Engineering a nanobody against an anti-sigma factor antagonist

The target was an anti-sigma factor antagonist from Prevotella sp.

Target sequence: MFKITLSEQTEKLVFILVGDLDNAASPEAARGFEPVFERTDCNVLIDCTELNYISSSGLRILLNLYKHTHANHHWVTLKGMSNEVREVLVLGGFLQLFLTED

Starting nanobody, numbered sequentially along the chain: DVQLVESGGGLVQAGGSLRLSCAASGFTFSDTNMYWGRQAPGKGREWVSGIQASGSETAYASSVKGRFTISRDNAKNTLYLQMNNLKPEDTALYYCVKPGPLDTDDLDLVGALLYWGQGTQVTVSS

A model of the two together, with the target as the first chain:
């Protein structure tokens, strides 16, 4: 089960991820992140506190967020990652693309 | 040629301070977000801090927030990291980092999206 919620969209875009961002959830996640690609003027925060899992298709979504925000001189912050999700990002070399918060 | 040359590392006792510098060349520094990364012995690389091209926004890993301050001088093409109240766990090779021009969808090449400098060693003794 997967859920994405846009919880703030003024000075920055804040998303809350819940559950498993697996291959089946990736189309829903990509659609949920569409507001990022409609702007060039804000940073993005992704609250991963309740994110349990991320697949390679989920990592591709994160990569696209990085590319868009960085091209516009902004960045993505990942907040509250579990150890399991963090390890997936570390092994893939993805953690170095993002700022992190607890 | 992109060059990122870090300096200012050294040996310091816990509670001490160091100021790192990064001299940048080979790209338009003032148009580029810049970062400090670090790698502790036996660990993976991690982002420590980032600063927007204009200098107007900064961000920090939770482990260093309140102790480290990133800044930049766009007239001198120089990035800085002021490190206060250093702890033994801050011991690492510290890198100046910039995004590269590579645009790839290959997940195996993500590590090549960034330029990392040679690093400057920071060692914090207890």
């Amino acid at each position: 089960m997967f859920k994405i919620t846009l919880s703030e969209q003024t000075e920055k875009l804040v998303f809350i991820l819940v559950g498993d961002l697996d291959n089946a959830a990736s189309p829903e996640a990509a659609r949920g992140f569409e507001p990022v690609f409609e702007r060039t003027d804000c940073n993005v925060l992704i609250d991963c506190t309740e994110l349990n899992y991320i697949s390679s298709s989920g990592l591709r979504i994160l990569l696209n967020l990085y590319k868009h925000t960085h091209a516009n001189h902004h960045w993505v912050t990942l907040k509250g990652m579990s150890n399991e999700v963090r390890e997936v990002l570390v092994l893939g070399g993805f953690l170095q693309l993002f700022l992190t918060e607890d | 040629d992109v060059q990122l040359v870090e300096s200012g590392g050294g040996l310091v006792q816990a509670g001490g301070s160091l100021r790192l510098s990064c001299a940048a060349s080979g790209f338009t520094f003032s148009d580029t977000n810049m970062y400090w990364g670090r790698q502790a012995p036996g660990k993976g690389r991690e982002w420590v801090s980032g600063i927007q091209a204009s200098g107007s926004e900064t961000a920090y890993a939770s482990s260093v927030k309140g102790r480290f301050t990133i800044s930049r001088d766009n007239a001198k093409n120089t990035l800085y990291l002021q490190m206060n109240n250093l702890k033994p766990e801050d011991t690492a090779l510290y890198y100046c980092v910039k995004p590269g021009p590579l645009d790839t969808d290959d997940l195996d090449l993500v590590g090549a999206l960034l330029y990392w400098g040679q690093g400057t060693q920071v060692t914090v003794s207890s």

All structures and changes in binding described here were predicted, not measured.

The first candidate changed the nanobody's tyrosine 35 to glycine and aspartate 105 to arginine. Tyr35 had grazed target His70 and Trp75, while Asp105 had formed a salt bridge with target Lys67. It scored far below the starting design, which remained the reference. No reliable pose emerged, possibly because arginine repelled the lysine.

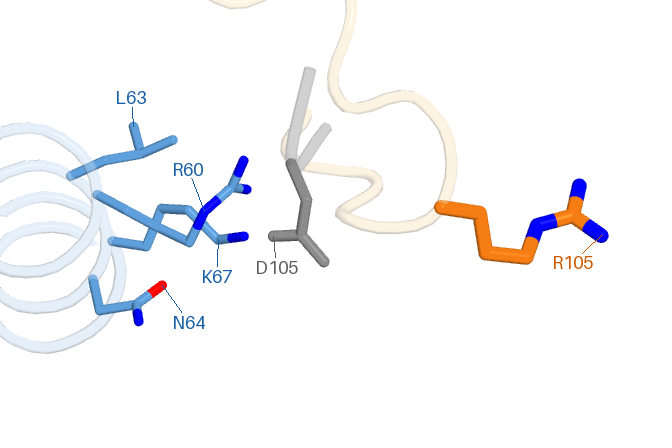
Aspartate 105 (gray) to arginine (orange), overlaid on the reference pose, with target Arg60 and Lys67 in blue. Only one of the repeated predictions is pictured each time, with dashes for its possible hydrogen bonds; the text goes by what most predictions agree on, which may be fewer bonds.

Next came leucine 107 to asparagine and leucine 114 to glutamate, both in CDR3. Leu107 had rested against target Ser56, Arg60 and Phe94, and Leu114 against target Gln96 and Leu97. Predicted affinity was far lower. The pose was uncertain, but polar side chains probably suited this oily surface poorly.

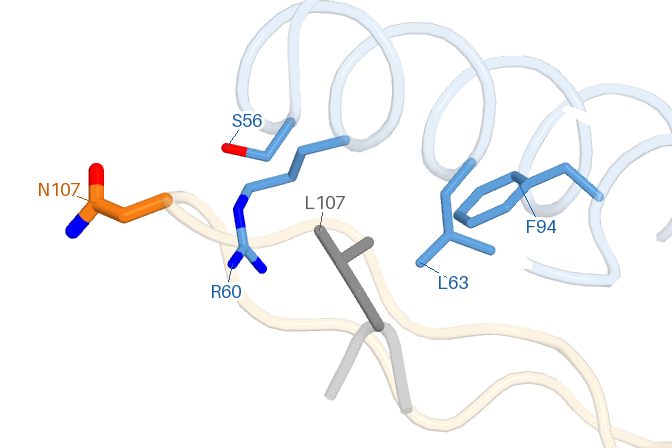
Leucine 107 to asparagine, overlaid on the reference pose near target Arg60 and Phe94.

Tyrosine 35 to phenylalanine was paired with valine 110 to isoleucine, where valine had touched target Phe94 and Leu97. The candidate scored about level with the reference and was set aside. Phe35 met target His70 and Trp75, and Ile110 reached target Leu63, but binder Pro99 left His70, perhaps cancelling the gains.

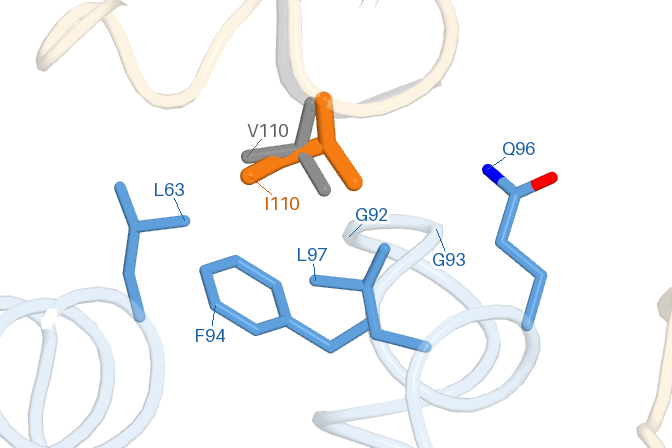
Valine 110 to isoleucine, with target Leu63, Phe94 and Leu97.

The fourth candidate combined alanine 59 to tyrosine with glycine 111 to glutamate. Ala59, in CDR2, had contacted target Trp75 and Leu99, while Gly111 had brushed target Gln96. The modelled interface improved, making this the reference. Tyr59 kept both contacts and hydrogen-bonded to the backbone of target Thr100, so it seemed a likelier contributor than Glu111, which found no steady partner.

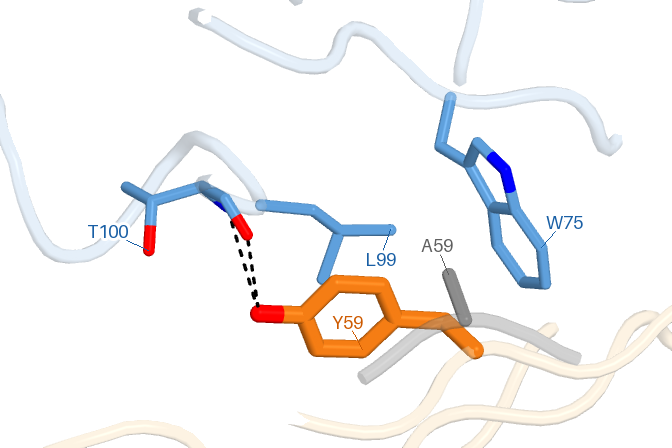
Alanine 59 to tyrosine, with target Trp75, Leu99 and Thr100.

Two CDR2 swaps followed, glycine 50 to alanine and alanine 53 to proline. Gly50 had scarcely reached target Trp75, and Ala53 had lain against target His73. Predicted affinity was higher, and both were kept. Ala50's methyl group met target Trp75 and Leu99, plausibly filling a gap, while Pro53 retained its contact and may have stiffened the loop.

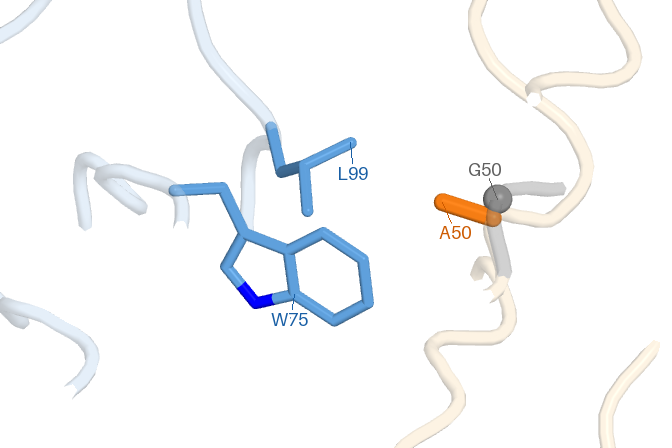
Glycine 50 to alanine, with target Trp75 and Leu99.

In the same loop came glutamine 52 to asparagine and glutamate 57 to serine. Both old residues had touched target Trp75, and Gln52 had hydrogen-bonded to target Asn43 and the His73 backbone. Predicted affinity was essentially unchanged, so the reference stood. Asn52 lost both bonds, but Ser57 bonded to Asn43, possibly compensating.

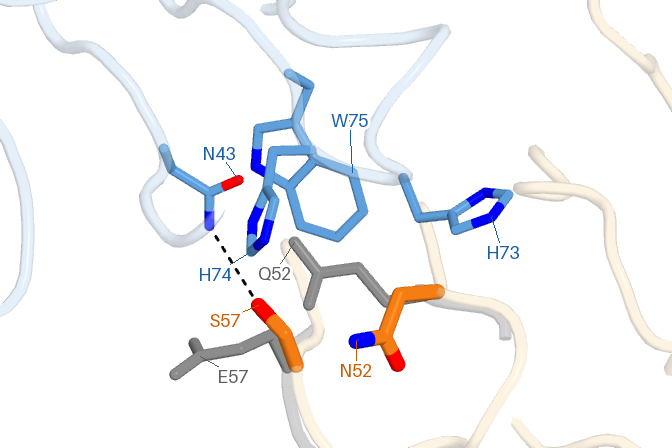
Glutamine 52 to asparagine and glutamate 57 to serine, with target Asn43, His73 and Trp75.

Proline 99 to arginine altered a CDR3 residue that had leaned on target His70. This candidate scored below the reference. Arg99 bonded to the backbone of target Gln96, Leu97 and Phe98, but binder Tyr35 lost a hydrogen bond to His70. The new bonds perhaps could not repay burying a charge and losing proline's rigidity.

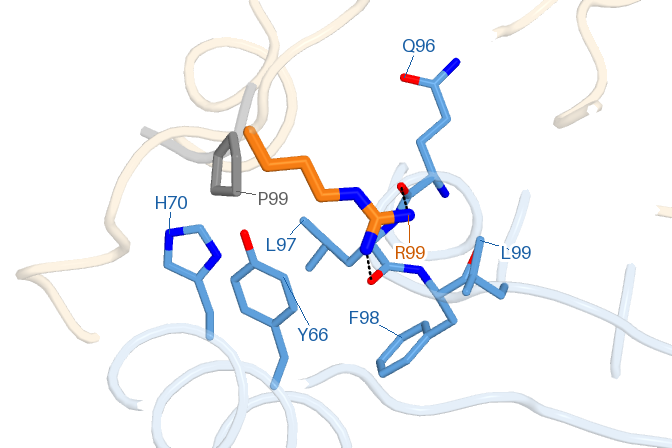
Proline 99 to arginine, with target His70, Gln96, Leu97 and Phe98.

The eighth candidate carried leucine 102 to tyrosine and leucine 114 to tyrosine. Leu102 had contacted target Tyr66 and Lys67, and Leu114 target Gln96 and Leu97. The modelled interface deteriorated. Tyr102 shifted to target Ala71, and Tyr114 engaged target Tyr66 and Leu97. Binder Asn33 lost its bond to the target His74 backbone, suggesting that the larger rings disturbed the fit.

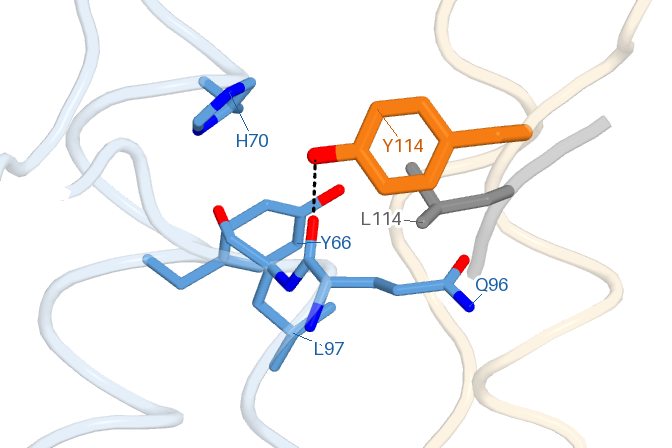
Leucine 114 to tyrosine, with target Tyr66, Gln96 and Leu97.

Threonine 58 to alanine accompanied leucine 113 to threonine. Thr58 had only skimmed target Trp75, whereas Leu113 had nestled against target Tyr66 and Leu97. Predicted affinity was lower. Ala58 stayed marginal and Thr113 made no lasting contact, so lost hydrophobic packing was the likelier cause.

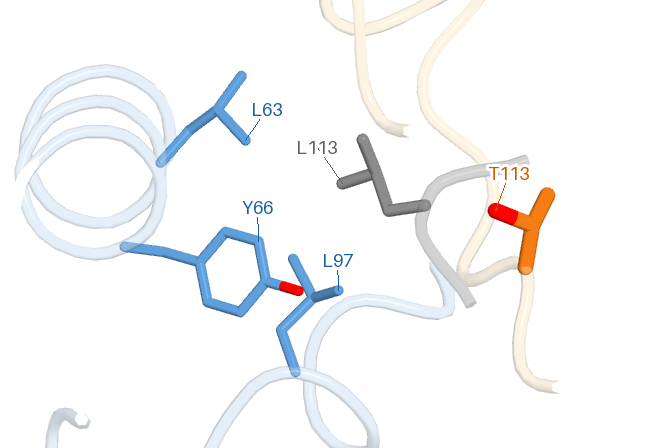
Leucine 113 to threonine, with target Tyr66 and Leu97.

Asparagine 33 to threonine was tried with leucine 107 to serine. Asn33, in CDR1, had touched target His73 and Trp75 and bonded to the His74 backbone; Leu107 had contacted target Arg60 and Phe94. The pair scored far below the reference. Thr33 retained only Trp75 and Ser107 disengaged, so either loss could have been responsible.

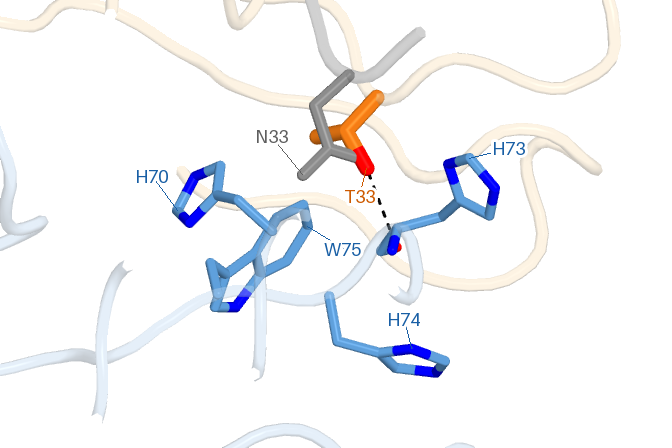
Asparagine 33 to threonine, with target His73, His74 and Trp75.

The eleventh candidate changed glutamate 111 back to glycine and leucine 114 to valine. Glu111 had lacked a stable partner, while Leu114 had touched target Gln96 and Leu97. It scored above the reference and replaced it. The Gly111 backbone now bonded to Gln96, which Val114 still touched, and the backbone of binder Gly100 bonded to target Tyr66. Smaller residues may have let CDR3 settle closer.

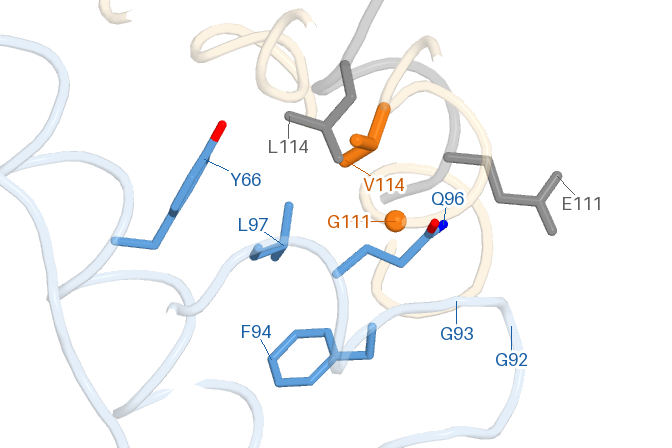
Glutamate 111 to glycine and leucine 114 to valine, with target Tyr66, Gln96 and Leu97.

Aspartate 105 to phenylalanine came with valine 110 to alanine. Asp105 had paired with target Lys67 and, through its backbone, target Arg60; Val110 had sat against target Leu63, Phe94 and Leu97. The modelled interface deteriorated sharply. Phe105 hardly reached Lys67 and Ala110 touched only target Gly93, so both polar and hydrophobic losses probably counted.

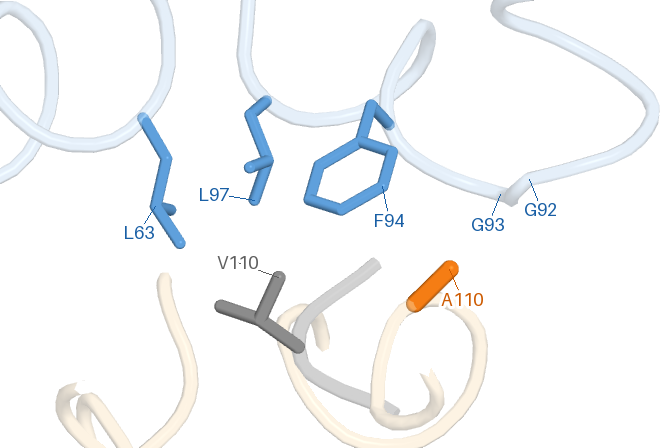
Valine 110 to alanine, with target Leu63, Gly93, Phe94 and Leu97.

The next swaps were asparagine 33 to tyrosine and leucine 102 to phenylalanine. Asn33 had sat among target His70, His73, His74 and Trp75, and Leu102 against target Tyr66, His70 and Ala71. Predicted affinity was much lower. With no dependable pose, crowding by the rings remained a conjecture.

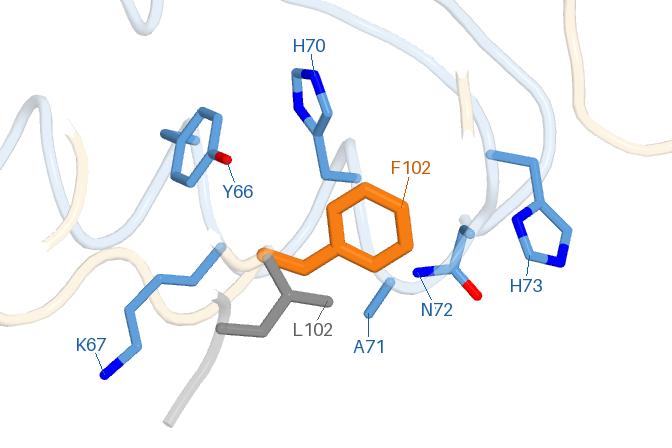
Leucine 102 to phenylalanine, overlaid on the reference pose near target Tyr66, His70 and Ala71.

Aspartate 31 to tyrosine was combined with aspartate 105 to asparagine. Asp31 had grazed target His73, and Asp105 had held target Arg60 and Lys67. The candidate scored far below the reference. Tyr31 remained peripheral, while Asn105 reduced the Lys67 salt bridge to a hydrogen bond. This suggested that the charge mattered, although that swap was not tested alone.

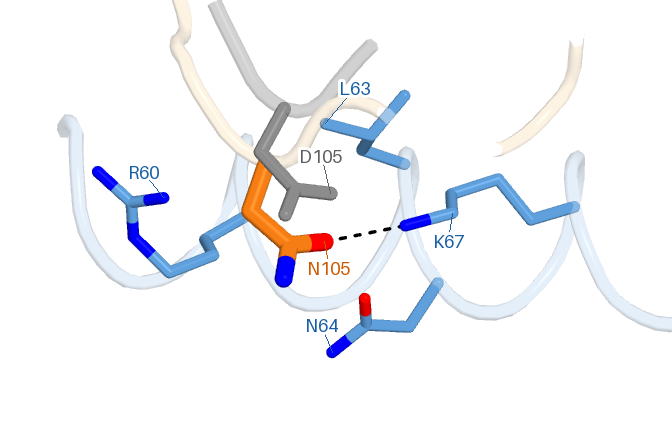
Aspartate 105 to asparagine, with target Arg60 and Lys67.

Glutamine 52 to asparagine was then tried by itself. In this reference, Gln52 had only bonded to the target His73 backbone. The modelled interface improved, and the swap was adopted. Asn52 kept the bond and also nestled against His73, while binder Glu57 gained contact with target His74 and Trp75. The earlier neutral result may have reflected the accompanying Ser57 or the different reference.

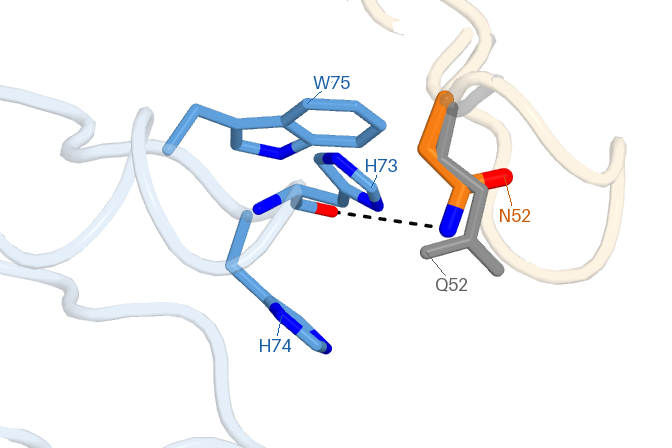
Glutamine 52 to asparagine, with target His73, His74 and Trp75.

Asparagine 33 to threonine was also tried alone. Asn33 had contacted target His70, His73 and Trp75 and bonded to the His74 backbone. Predicted affinity was far lower. Thr33 lost both His73 and the bond, probably because its hydroxyl could not reach as far as the amide.

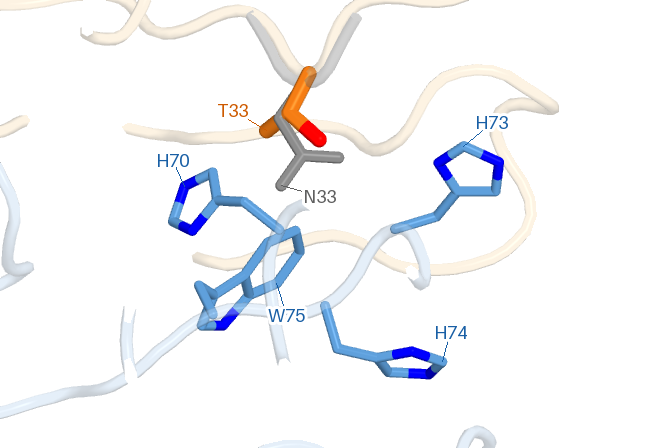
Asparagine 33 to threonine, with target His70, His73, His74 and Trp75.

Another candidate changed glycine 111 to serine and alanine 112 to serine. Their backbones had bonded to target Gln96 and Gly92, respectively. It scored far below the reference. Ser111 kept its bond, but Ser112 disengaged and binder Asn52 lost target His73, hinting that a local disturbance spread across the interface.

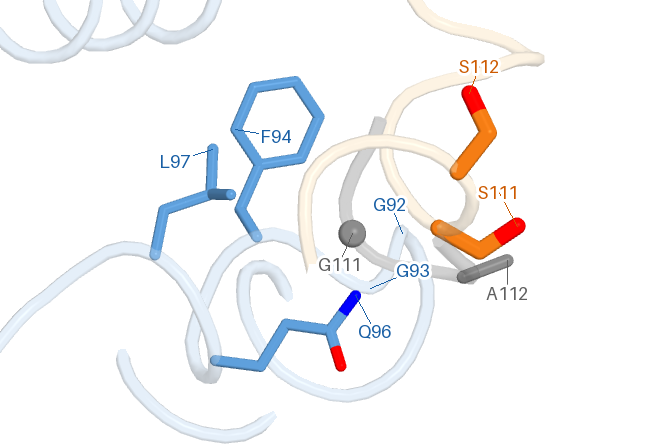
Glycine 111 and alanine 112 to serine, with target Gly92 and Gln96.

Alanine 50 to arginine was paired with leucine 102 to isoleucine. Ala50 had abutted target Trp75, and Leu102 target Tyr66, His70 and Ala71. Predicted affinity was again much lower. No trustworthy pose was available to explain why, though arginine may have overfilled a space suited to alanine.

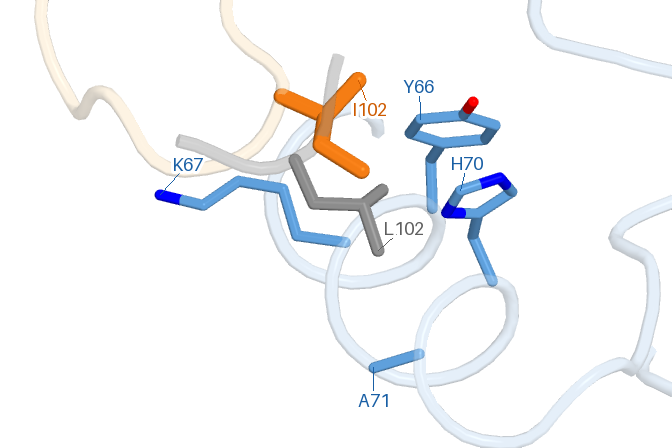
Leucine 102 to isoleucine, overlaid on the reference pose near target Tyr66, His70 and Ala71.

Tyrosine 35 to tryptophan came with aspartate 105 to proline. Tyr35 had bonded to target His70 and touched target Leu99; Asp105 had held target Arg60 and Lys67. The modelled interface deteriorated. The pose shifted, with Trp35 against target His70 and Trp75 and Pro105 only brushing Lys67. Added bulk and lost polar bonds may both have contributed.

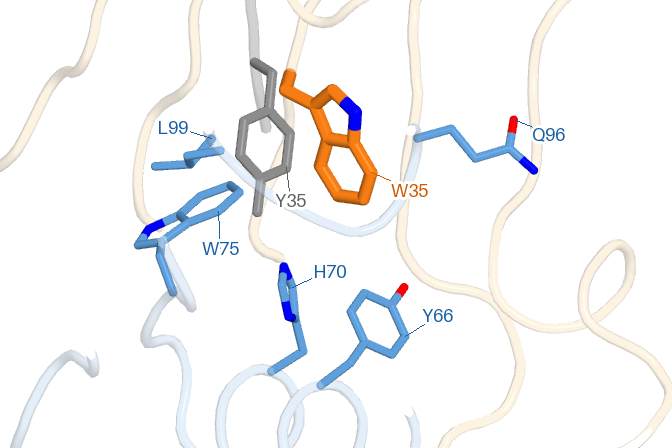
Tyrosine 35 to tryptophan, with target His70, Trp75 and Leu99.

The best design was the fifteenth candidate, which scored far above the start. It carried glycine 50 to alanine, glutamine 52 to asparagine, alanine 53 to proline, alanine 59 to tyrosine and leucine 114 to valine.

Its sequence: DVQLVESGGGLVQAGGSLRLSCAASGFTFSDTNMYWGRQAPGKGREWVSAINPSGSETYYASSVKGRFTISRDNAKNTLYLQMNNLKPEDTALYYCVKPGPLDTDDLDLVGALVYWGQGTQVTVSS

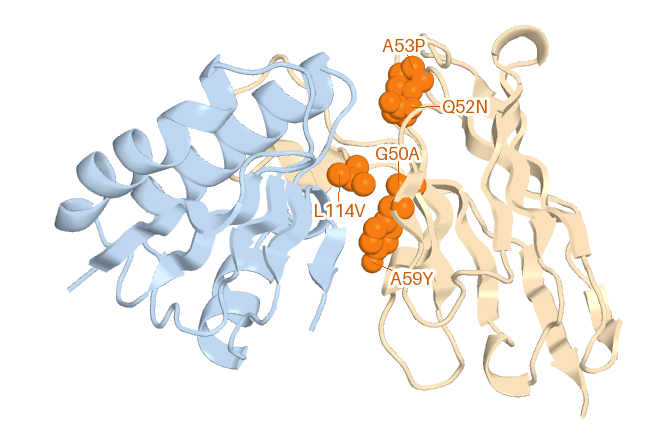
The final complex, with the target pale blue, the nanobody pale orange and changed side chains as orange spheres.

Around target His73 and Trp75, the predictions favored short amides at binder positions 33 and 52, each bonding to the target backbone and each supported by a single swap. Paired swaps supported a small Ala50, a rigid Pro53 and an aromatic Tyr59. Along the target's helices, the predictions favored a negative Asp105 opposite target Lys67, aliphatic residues at binder positions 102, 107, 110, 113 and 114, and compact Gly111 and Ala112 making backbone bonds. They argued against arginine in place of Pro99 and, less directly, against polar replacements for the aliphatic residues, loss of the charge at 105, and bulky side chains at 33, 50 or 102.